# Designing a minibinder for an Elysia Band 7 domain-containing protein

Target sequence: MGFETCGPDEVLVVSGCCHEHSRFISNGRVFVWPSIQQVQRLPANLMTLSVENLKAHSKNGIQVSVLGVAEVKICKNVQDILRVAAENCLGKTEEQIGNILREIVQGHQRAVIGAMNIEDIYCDRKKFSLAVFEQASNDVINMGFQLVSFKVENVLDEEGYLMARKAERARNEATQH

Starting binder: PDDDEEENEYLFEFQIKAYEKMMQKLIDKKWPKKSPEEQEELLKNYEESMEEIKASLYKEFFN

Predicted complex (target, then binder):
């Protein structure tokens, strides 16, 4: 133990024999007394999460696959919320923490897919991204993190539904004599 | 251009509300166990925290 340092990428949580005396160290140095105090490290960097839902069904029952990208970070500016994050992240690696947050956003992405028609998901990606952001933000902050952004990277019309409708419309116009 | 600015303003306001909900939840948990003097301190700390949050979010969405 001894001298511990942390950069801007993490927050140290130093605890001792008394629960209400946990200390948060951000971008600094602290001496940790061996065998008396314990240290936990929390990621403070911006975490980029790939959020994937494959072959989900839209509101109108059409299969669509969506790849989104979420950016999350720990709420280090507010000690009360940071304490919630420390409690939720106790004993977990950065990878494990990222997976938990990804699953939260992924569940909301799937719910939004099921609540929108494929036309809106494919053609109005801003509306889709906003809906996912709105639904996920409260759950992410309840974990002690902030959802900084959510963007749709790719949407795949698995059944070719939109192309089939476009072809049908063109055929109908061609048969007008 | 205008759509990006309007979206950022919306997301900024939404995120403020999300933080307000979380902070209120944390205050409500502590409130019944506190004296009137401690309750006033909780409100002062809440207001200070929300101003810091708003400043930080403003930089994120507009800088």
């Amino acid at each position: 133990m001894g001298f511990e340092t942390c950069g801007p990428d993490e927050v140290l949580v130093v605890s001792g024999c008394c629960h209400e005396h946990s200390r948060f160290i951000s971008n600094g140095r602290v001496f940790v007394w061996p065998s008396i105090q314990q240290v936990q490290r929390l990621p403070a960097n911006l975490m980029t999460l790939s959020v994937e839902n494959l072959k989900a069904h839209s509101k109108n029952g059409i299969q669509v696959s969506v790849l989104g990208v979420a950016e999350v970070k720990i709420c280090k500016n507010v000690q009360d919320i940071l304490r919630v994050a420390a409690e939720n992240c106790l004993g977990k690696t950065e990878e494990q923490i990222g997976n938990i947050l990804r699953e939260i956003v992924q569940g909301h992405q799937r719910a939004v897919i099921g609540a929108m028609n494929i036309e809106d998901i494919y053609c109005d990606r801003k509306k889709f991204s906003l809906a996912v952001f709105e639904q996920a933000s409260n759950d992410v902050i309840n974990m002690g993190f902030q959802l900084v952004s959510f963007k749709v990277e790719n949407v795949l019309d698995e059944e070719g539904y939109l192309m089939a409708r476009k072809a049908e419309r063109a055929r109908n116009e061609a048969t007008q004599h | 251009p205008d759509d990006d600015e309007e979206e950022n303003e919306y997301l900024f306001e939404f995120q403020i509300k999300a933080y307000e909900k979380m902070m209120q939840k944390l205050i409500d948990k502590k409130w019944p166990k506190k004296s009137p003097e401690e309750q006033e301190e909780l409100l002062k700390n809440y207001e200070e925290s929300m101003e810091e949050i708003k400043a930080s979010l403003y930089k994120e969405f507009f800088n």

All structures and effects on binding here are a model's informed guesses, not measurements.

## The first helix and its neighbours

Q: Binder Phe14 lies against target Glu134 and Ser137. What does F14Q do?

A: Predicted affinity falls, and the starting design remains the current lead. Glutamine keeps only the contact with Glu134, perhaps covering this helical surface less well than the ring.

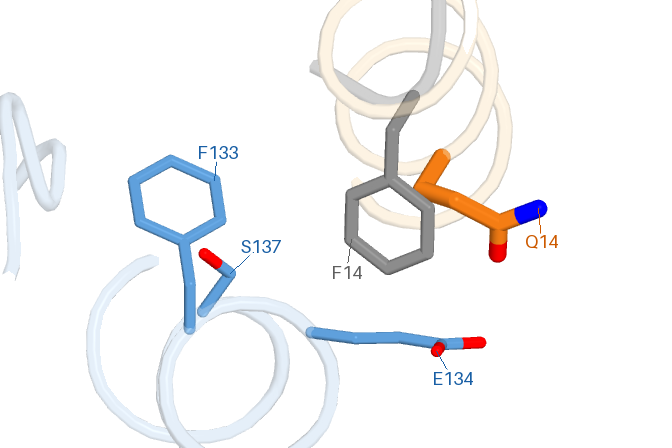
F14Q beside target Phe133, Glu134 and Ser137, with the old side chain gray, the new one orange and target residues blue. In every panel, a dashed line is a polar contact in that particular model; a bond that most other predictions lack is treated as absent in the text.

Q: Binder Tyr10 meets target Leu130 and Glu134, Leu26 meets target Asp80, Ile81 and Val84, and Glu52 and Ser56 adjoin target Asn77. How does Y10W/L26E/E52M/S56D fare?

A: It is inferior by the score. The hydrogen bonds from binder positions 10 and 56 vanish, and Glu26 sits near target Glu87. Lost bonds and charge repulsion could both contribute.

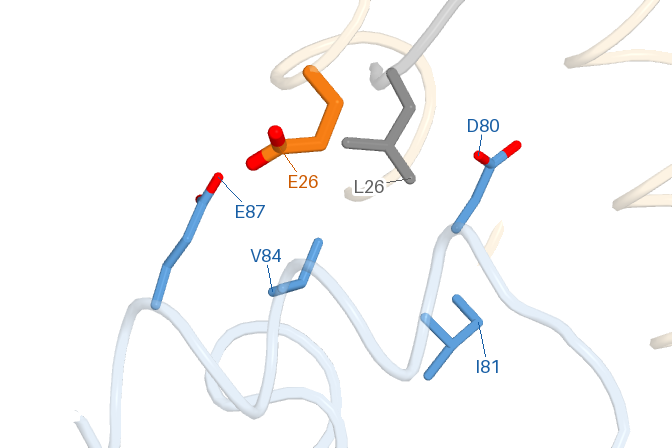
L26E with target Asp80, Ile81, Val84 and Glu87.

Q: F14N/L26I/S56A/L57F alters binder positions 14, 26 and 56 again, plus Leu57, which grazes target Gln146. What follows?

A: Predicted affinity falls sharply. The model cannot place the binder reliably, so contacts offer no explanation.

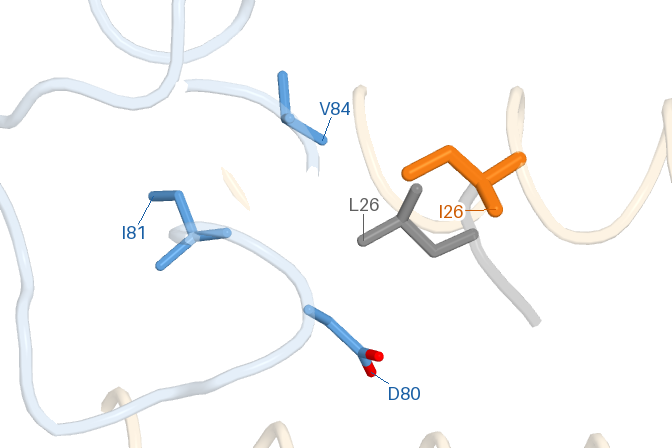
L26I with target Asp80, Ile81 and Val84.

Q: Binder Met22 nestles among target Ile81, Val84, Ile141 and Asn142, while Glu60 pairs with target Lys73 and Gln146. What about Y10W/M22Q/L57I/E60V?

A: This is predicted to be strongly deleterious, with no dependable binding arrangement. A polar group in a greasy patch and the removal of a salt bridge are both plausible causes.

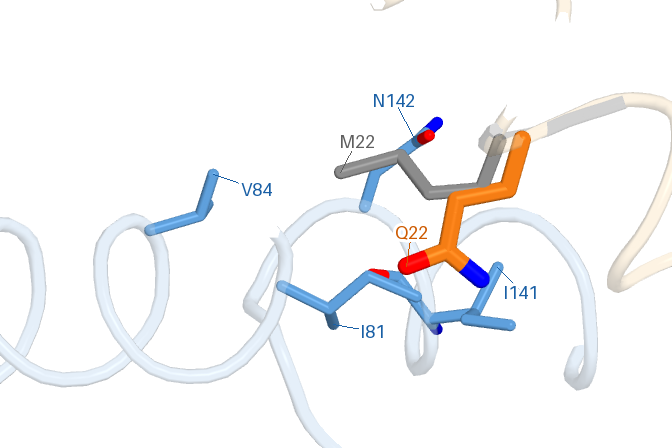
M22Q, overlaid on the earlier pose, with target Ile81, Val84, Ile141 and Asn142.

## The ends of the interface

Q: Binder Glu7 and Glu60 form salt bridges to target Lys126 and Lys73, while Asp3 and Phe61 brush target Lys126 and Val148. What does D3N/E7V/E60Q/F61L do?

A: It is predicted to be neutral and is not kept. Both bridges disappear, though Gln60 still hydrogen-bonds to target Gln146. The contacts do not explain this tolerance.

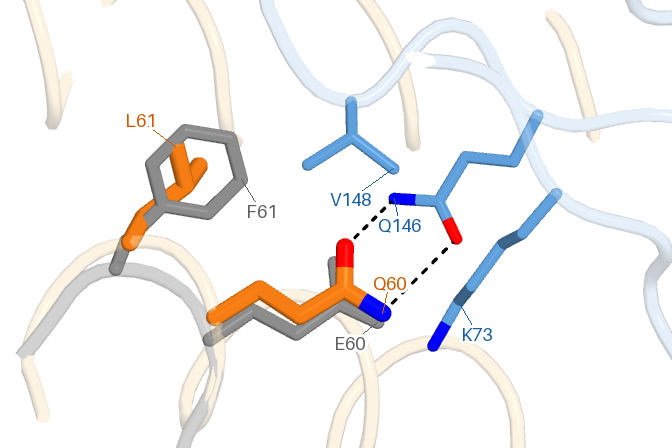
E60Q and F61L with target Lys73, Gln146 and Val148.

## The middle of the first helix

Q: Binder Met22 spans target Ile81, Val84, Ile141 and Asn142. What happens with M22S alone?

A: Predicted affinity drops steeply, and the binder's placement becomes uncertain. Serine is probably too small and polar to cover this largely hydrophobic patch.

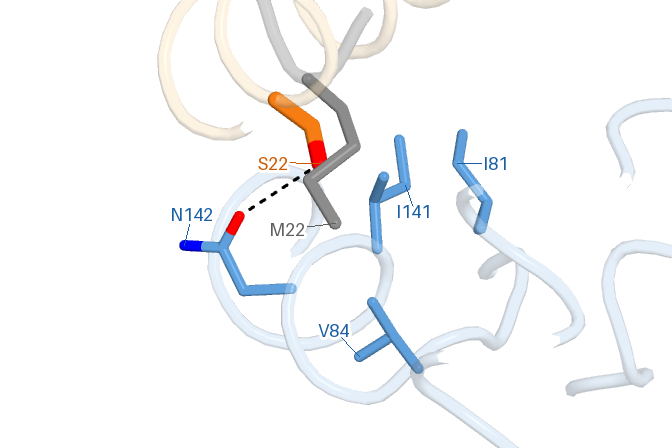
M22S with target Ile81, Val84, Ile141 and Asn142.

Q: Binder Ala18 lightly touches target Asn138 and Ile141, while Tyr10, Ser56 and Glu60 hydrogen-bond to the target. How does Y10F/A18W/S56F/E60I compare?

A: It is far inferior by the score, with no trustworthy pose. Tryptophan may crowd the target helix, but the other changes also remove hydrogen-bonding groups.

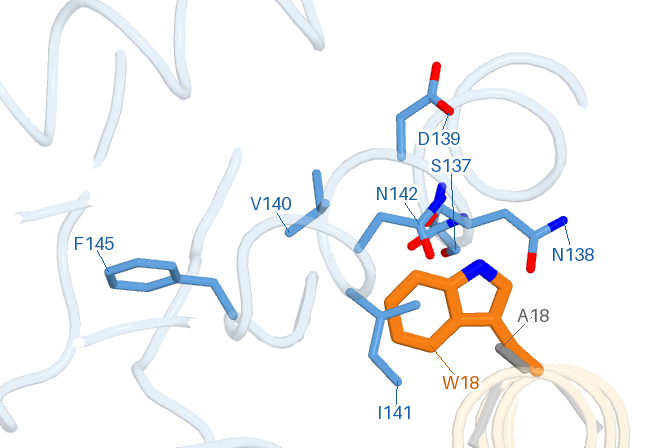
A18W, overlaid on the earlier pose, near target Ser137, Asn138, Ile141 and Asn142.

Q: Binder Gln15 hydrogen-bonds to the backbone of target Leu147. What is the effect of Q15L?

A: Predicted affinity rises, and this variant becomes the current lead. Leucine rests against target Phe133, and binder Asn45 gains a hydrogen bond to target Asp80. Burying nonpolar surface against the ring probably outweighs the lost bond, for which water would compete anyway.

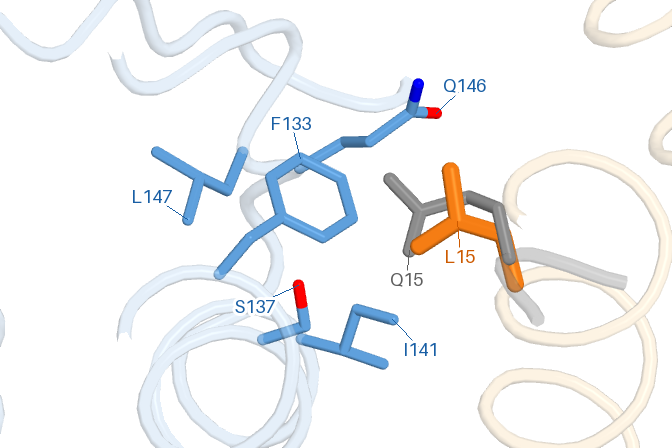
Q15L with target Phe133, Ser137, Ile141, Gln146 and Leu147.

Q: Binder Ala18 makes only slight contact with target Asn138 and Ile141. What does A18D do?

A: It is predicted to be highly deleterious, and the model finds no convincing pose. Aspartate may be costly to strip of water here, and it also favors helices less than alanine.

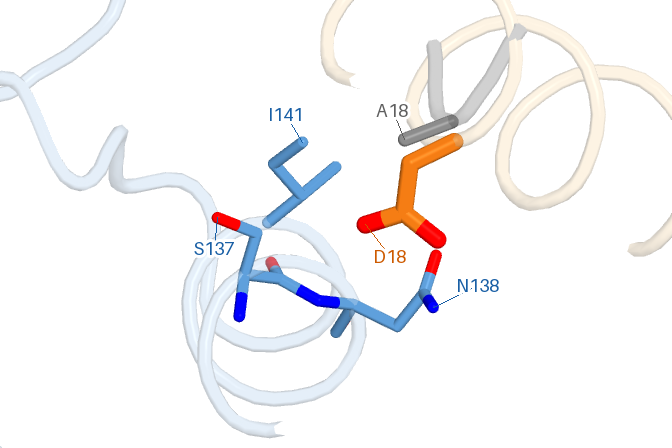
A18D, overlaid on the earlier pose, with target Ser137, Asn138 and Ile141.

## Along the target's helices

Q: Binder Glu7 pairs with target Lys126, Lys25 skims target Asn142, Leu26 meets target Asp80 and Val84, and Glu52 skims target Asn77 and Val78. How does E7D/K25E/L26F/E52V fare?

A: The variant is inferior by the score. Binder Asp7 and Phe26 keep the old partners, but Tyr10 loses target Leu130 and Tyr19 stops resting on target Gln146. No single cause stands out.

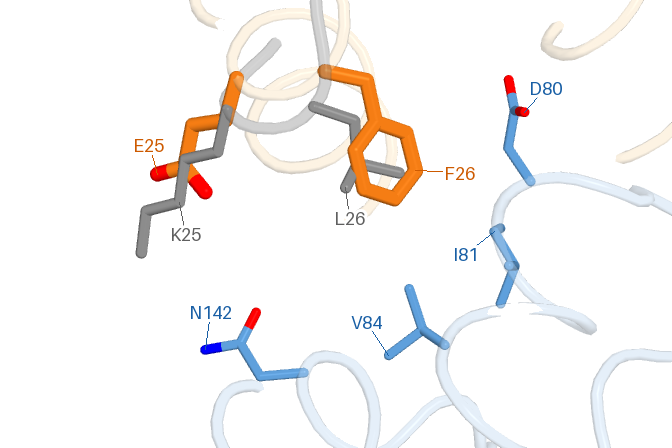
L26F and K25E with target Asp80, Ile81, Val84 and Asn142.

Q: Binder Asp2 has no stable partner, Tyr10 hydrogen-bonds to target Glu134, Met22 covers the patch around target Ile81, and Glu52 is marginal. What about D2T/Y10R/M22L/E52V?

A: It is superior by the score, and all four changes enter the current lead. Arg10 forms a salt bridge to target Glu134, Leu22 contacts target Ile81 and Ile141, Val52 meets target Asn77 and Val78, and Thr2 grazes target Leu130. Charge pairing and nonpolar packing may both help, but neither is isolated.

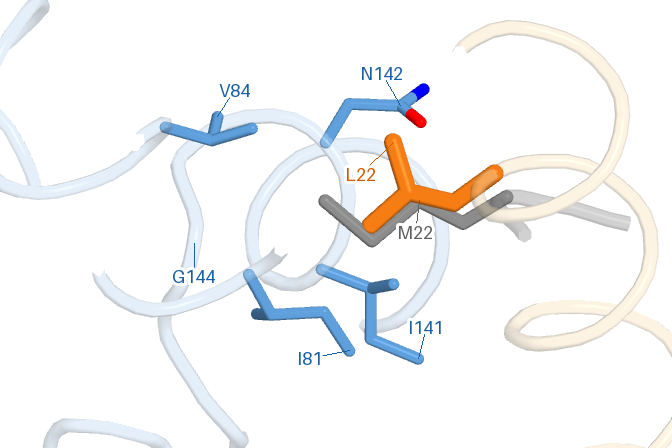
M22L with target Ile81, Val84, Ile141 and Asn142.

Q: Binder Glu7 now touches target Leu130, Leu15 target Phe133, and Leu22 target Ile81 and Ile141, with Ala18 near target Asn138. What follows E7Y/L15F/A18E/L22I?

A: Predicted affinity plunges, leaving the pose unresolved. Another acid at binder position 18 is a reasonable suspect, though the other changes could contribute.

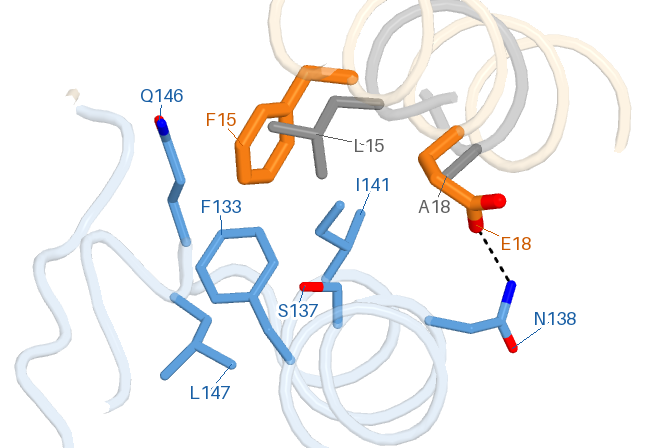
L15F and A18E near target Phe133, Ser137, Asn138 and Ile141.

Q: Binder Leu26 lies against target Asp80 and Val84. What does L26I do by itself?

A: It is predicted to be neutral, so leucine stays. Isoleucine keeps the same partners, suggesting that either aliphatic shape fits and that the earlier F14N/L26I/S56A/L57F result owed more to its other changes.

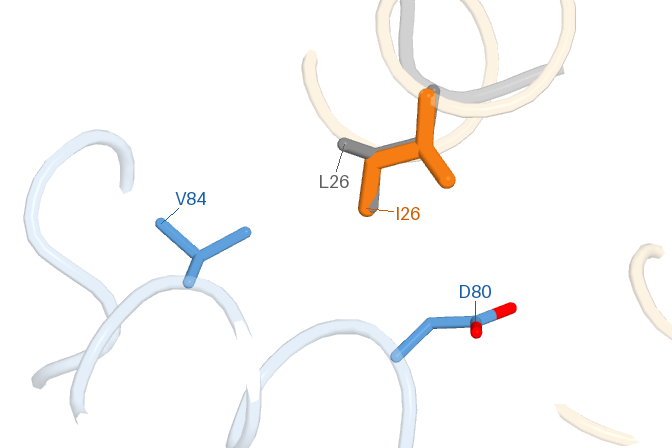
L26I with target Asp80 and Val84.

## Around the target's Phe133 and Glu134

Q: Binder Leu11 contacts target Leu130, Phe133 and Glu134. How does L11D fare?

A: Predicted affinity falls. Aspartate still touches Phe133 but brings negative charge close to Glu134, whose salt bridge with binder Arg10 is lost. Repulsion and poorer hydrophobic cover are the likely reasons.

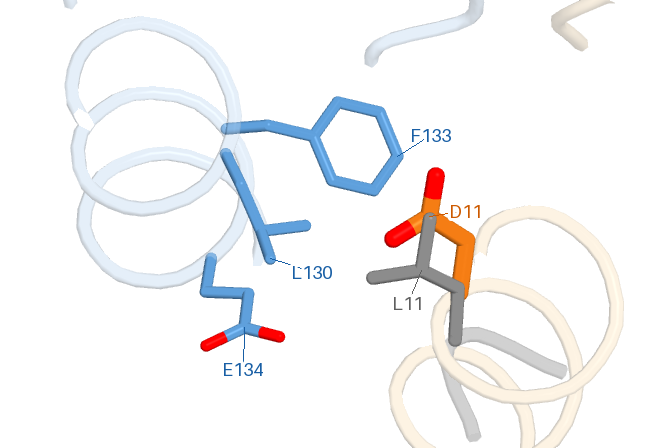
L11D with target Leu130, Phe133 and Glu134.

Q: Binder Phe14 now rests only on target Glu134. What is the effect of F14T?

A: The change is predicted to be beneficial and joins the current lead. Threonine reaches target Phe133 as well as Glu134, while binder Pro1, Leu15 and Ala18 gain contacts with target Val148, Gln146 and Asn138, respectively. Its compact, branched shape may let the helix settle closer, which the longer glutamine apparently did not achieve in the starting design.

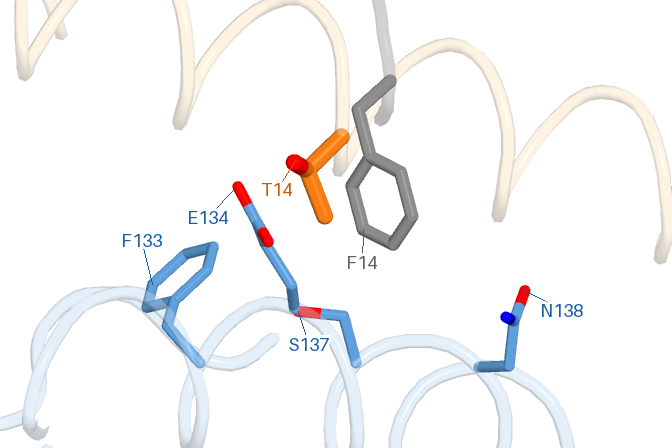
F14T with target Phe133, Glu134, Ser137 and Asn138.

## The central patch and the target's strands

Q: Binder Arg10 pairs with target Glu134, Ala18 meets target Ser137 and Asn138, Leu22 meets target Ile81 and Ile141, and Ile53 meets target Val78. How does R10Y/A18G/L22F/I53Q compare?

A: It is much inferior by the score. Phe22 touches more of the target, but Gly18 and Gln53 make only faint contact, Tyr10 replaces the salt bridge with a hydrogen bond, and binder Leu26 and Asn45 disengage. The ring may prop the surfaces apart, or glycine may weaken the helix.

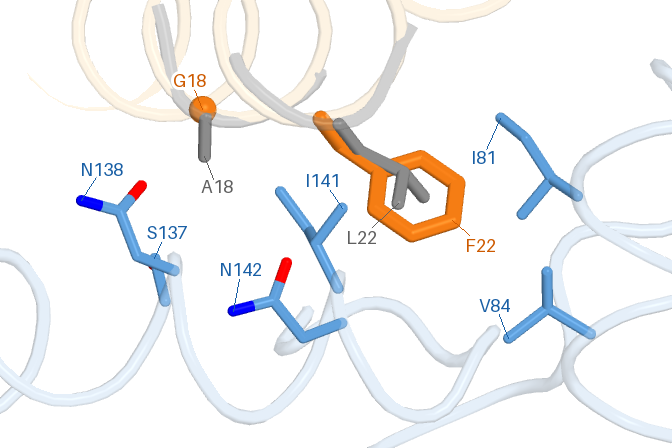
L22F and A18G near target Ile81, Val84, Asn138 and Ile141.

Q: With binder Ala18 now seated against target Ser137 and Asn138, what does A18D do?

A: Predicted affinity falls, though less steeply than before. Aspartate keeps contact with Asn138, but binder Thr14 loses target Phe133 and Glu134. The larger, charged group probably disturbs the helix's close fit.

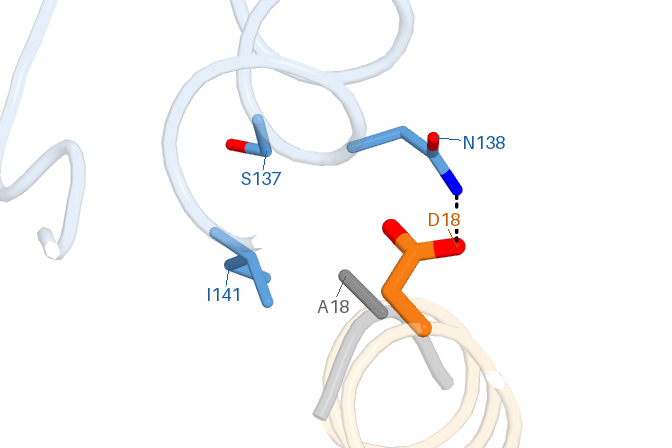
A18D with target Ser137, Asn138 and Ile141.

Q: Binder Glu60 forms a salt bridge to target Lys73 and a hydrogen bond to target Gln146. What happens with E60Q alone?

A: It is predicted to be deleterious. The hydrogen bond survives, but the bridge goes, along with several contacts on the binder's first helix. The charge seems useful in this lead, although its removal was tolerated earlier alongside other changes.

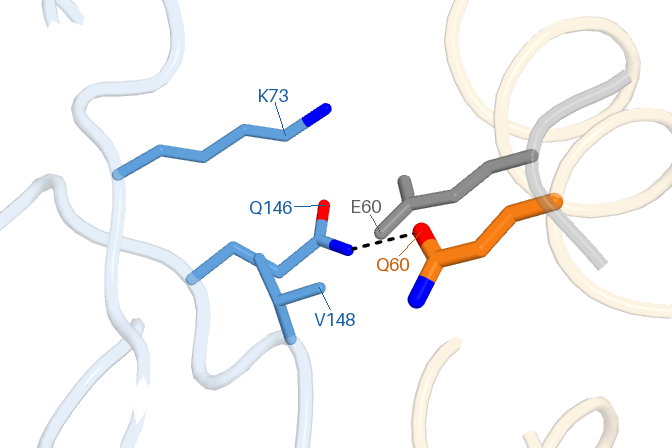
E60Q with target Lys73, Gln146 and Val148.

Q: Binder Leu15 contacts target Phe133 and Gln146, Asn45 bonds to target Asp80, Leu57 grazes target Gln146, and Glu60 pairs with target Lys73. How does L15A/N45L/L57K/E60K fare?

A: Predicted affinity falls greatly, and no reliable complex emerges. Alanine would cover less of Phe133, and binder Lys60 could repel target Lys73, but their effects cannot be separated.

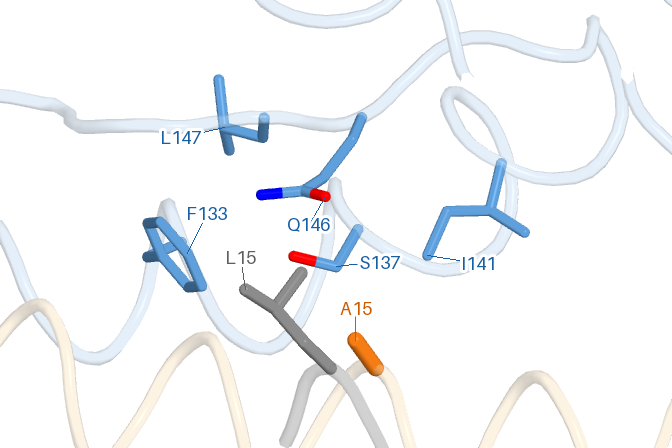
L15A, overlaid on the earlier pose, near target Phe133, Gln146 and Leu147.

## What this target wants from a binder

The best design carries D2T/Y10R/F14T/Q15L/M22L/E52V. It is far superior to the start by the score, and its interface is modelled with confidence.

Final binder: PTDDEEENERLFETLIKAYEKLMQKLIDKKWPKKSPEEQEELLKNYEESMEVIKASLYKEFFN

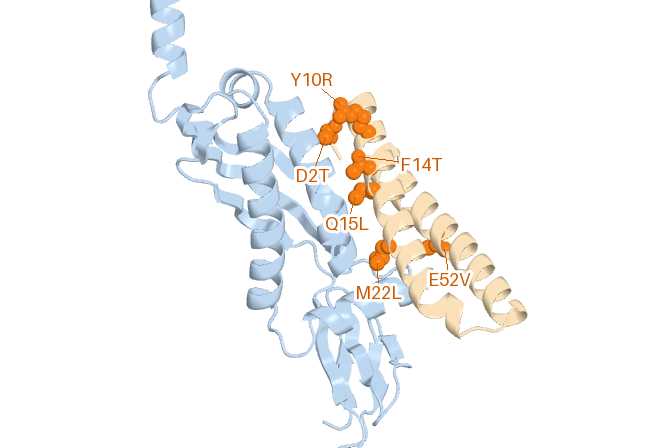
The final complex, with the target pale blue, the binder pale orange and the changed side chains as orange spheres.

The predictions favor a nonpolar stripe along the binder's first helix. Leu11 and Leu15 cover target Phe133, while Tyr19, Leu22 and Met23 gather around target Ile81, with Tyr19 and Leu22 also reaching target Ile141. Binder position 26 accepts leucine or isoleucine beside target Val84. Where the helices pass closely, compact residues are preferred: threonine at binder position 14 and alanine at 18.

Complementary charges surround this stripe in the model. Binder Asp4 and Glu7 face target Lys126, Arg10 faces target Glu134, Lys30 faces target Asp80, and Glu60 faces target Lys73, with only the last pairing tested by a lone change. On the binder's second helix, Val52, Ile53 and Ser56 meet the target loop at Asn77 and Val78.

The predictions disfavor aspartate at binder positions 11 and 18, glutamine at 14, a small polar residue at 22 and, in the final design, loss of the charge at 60.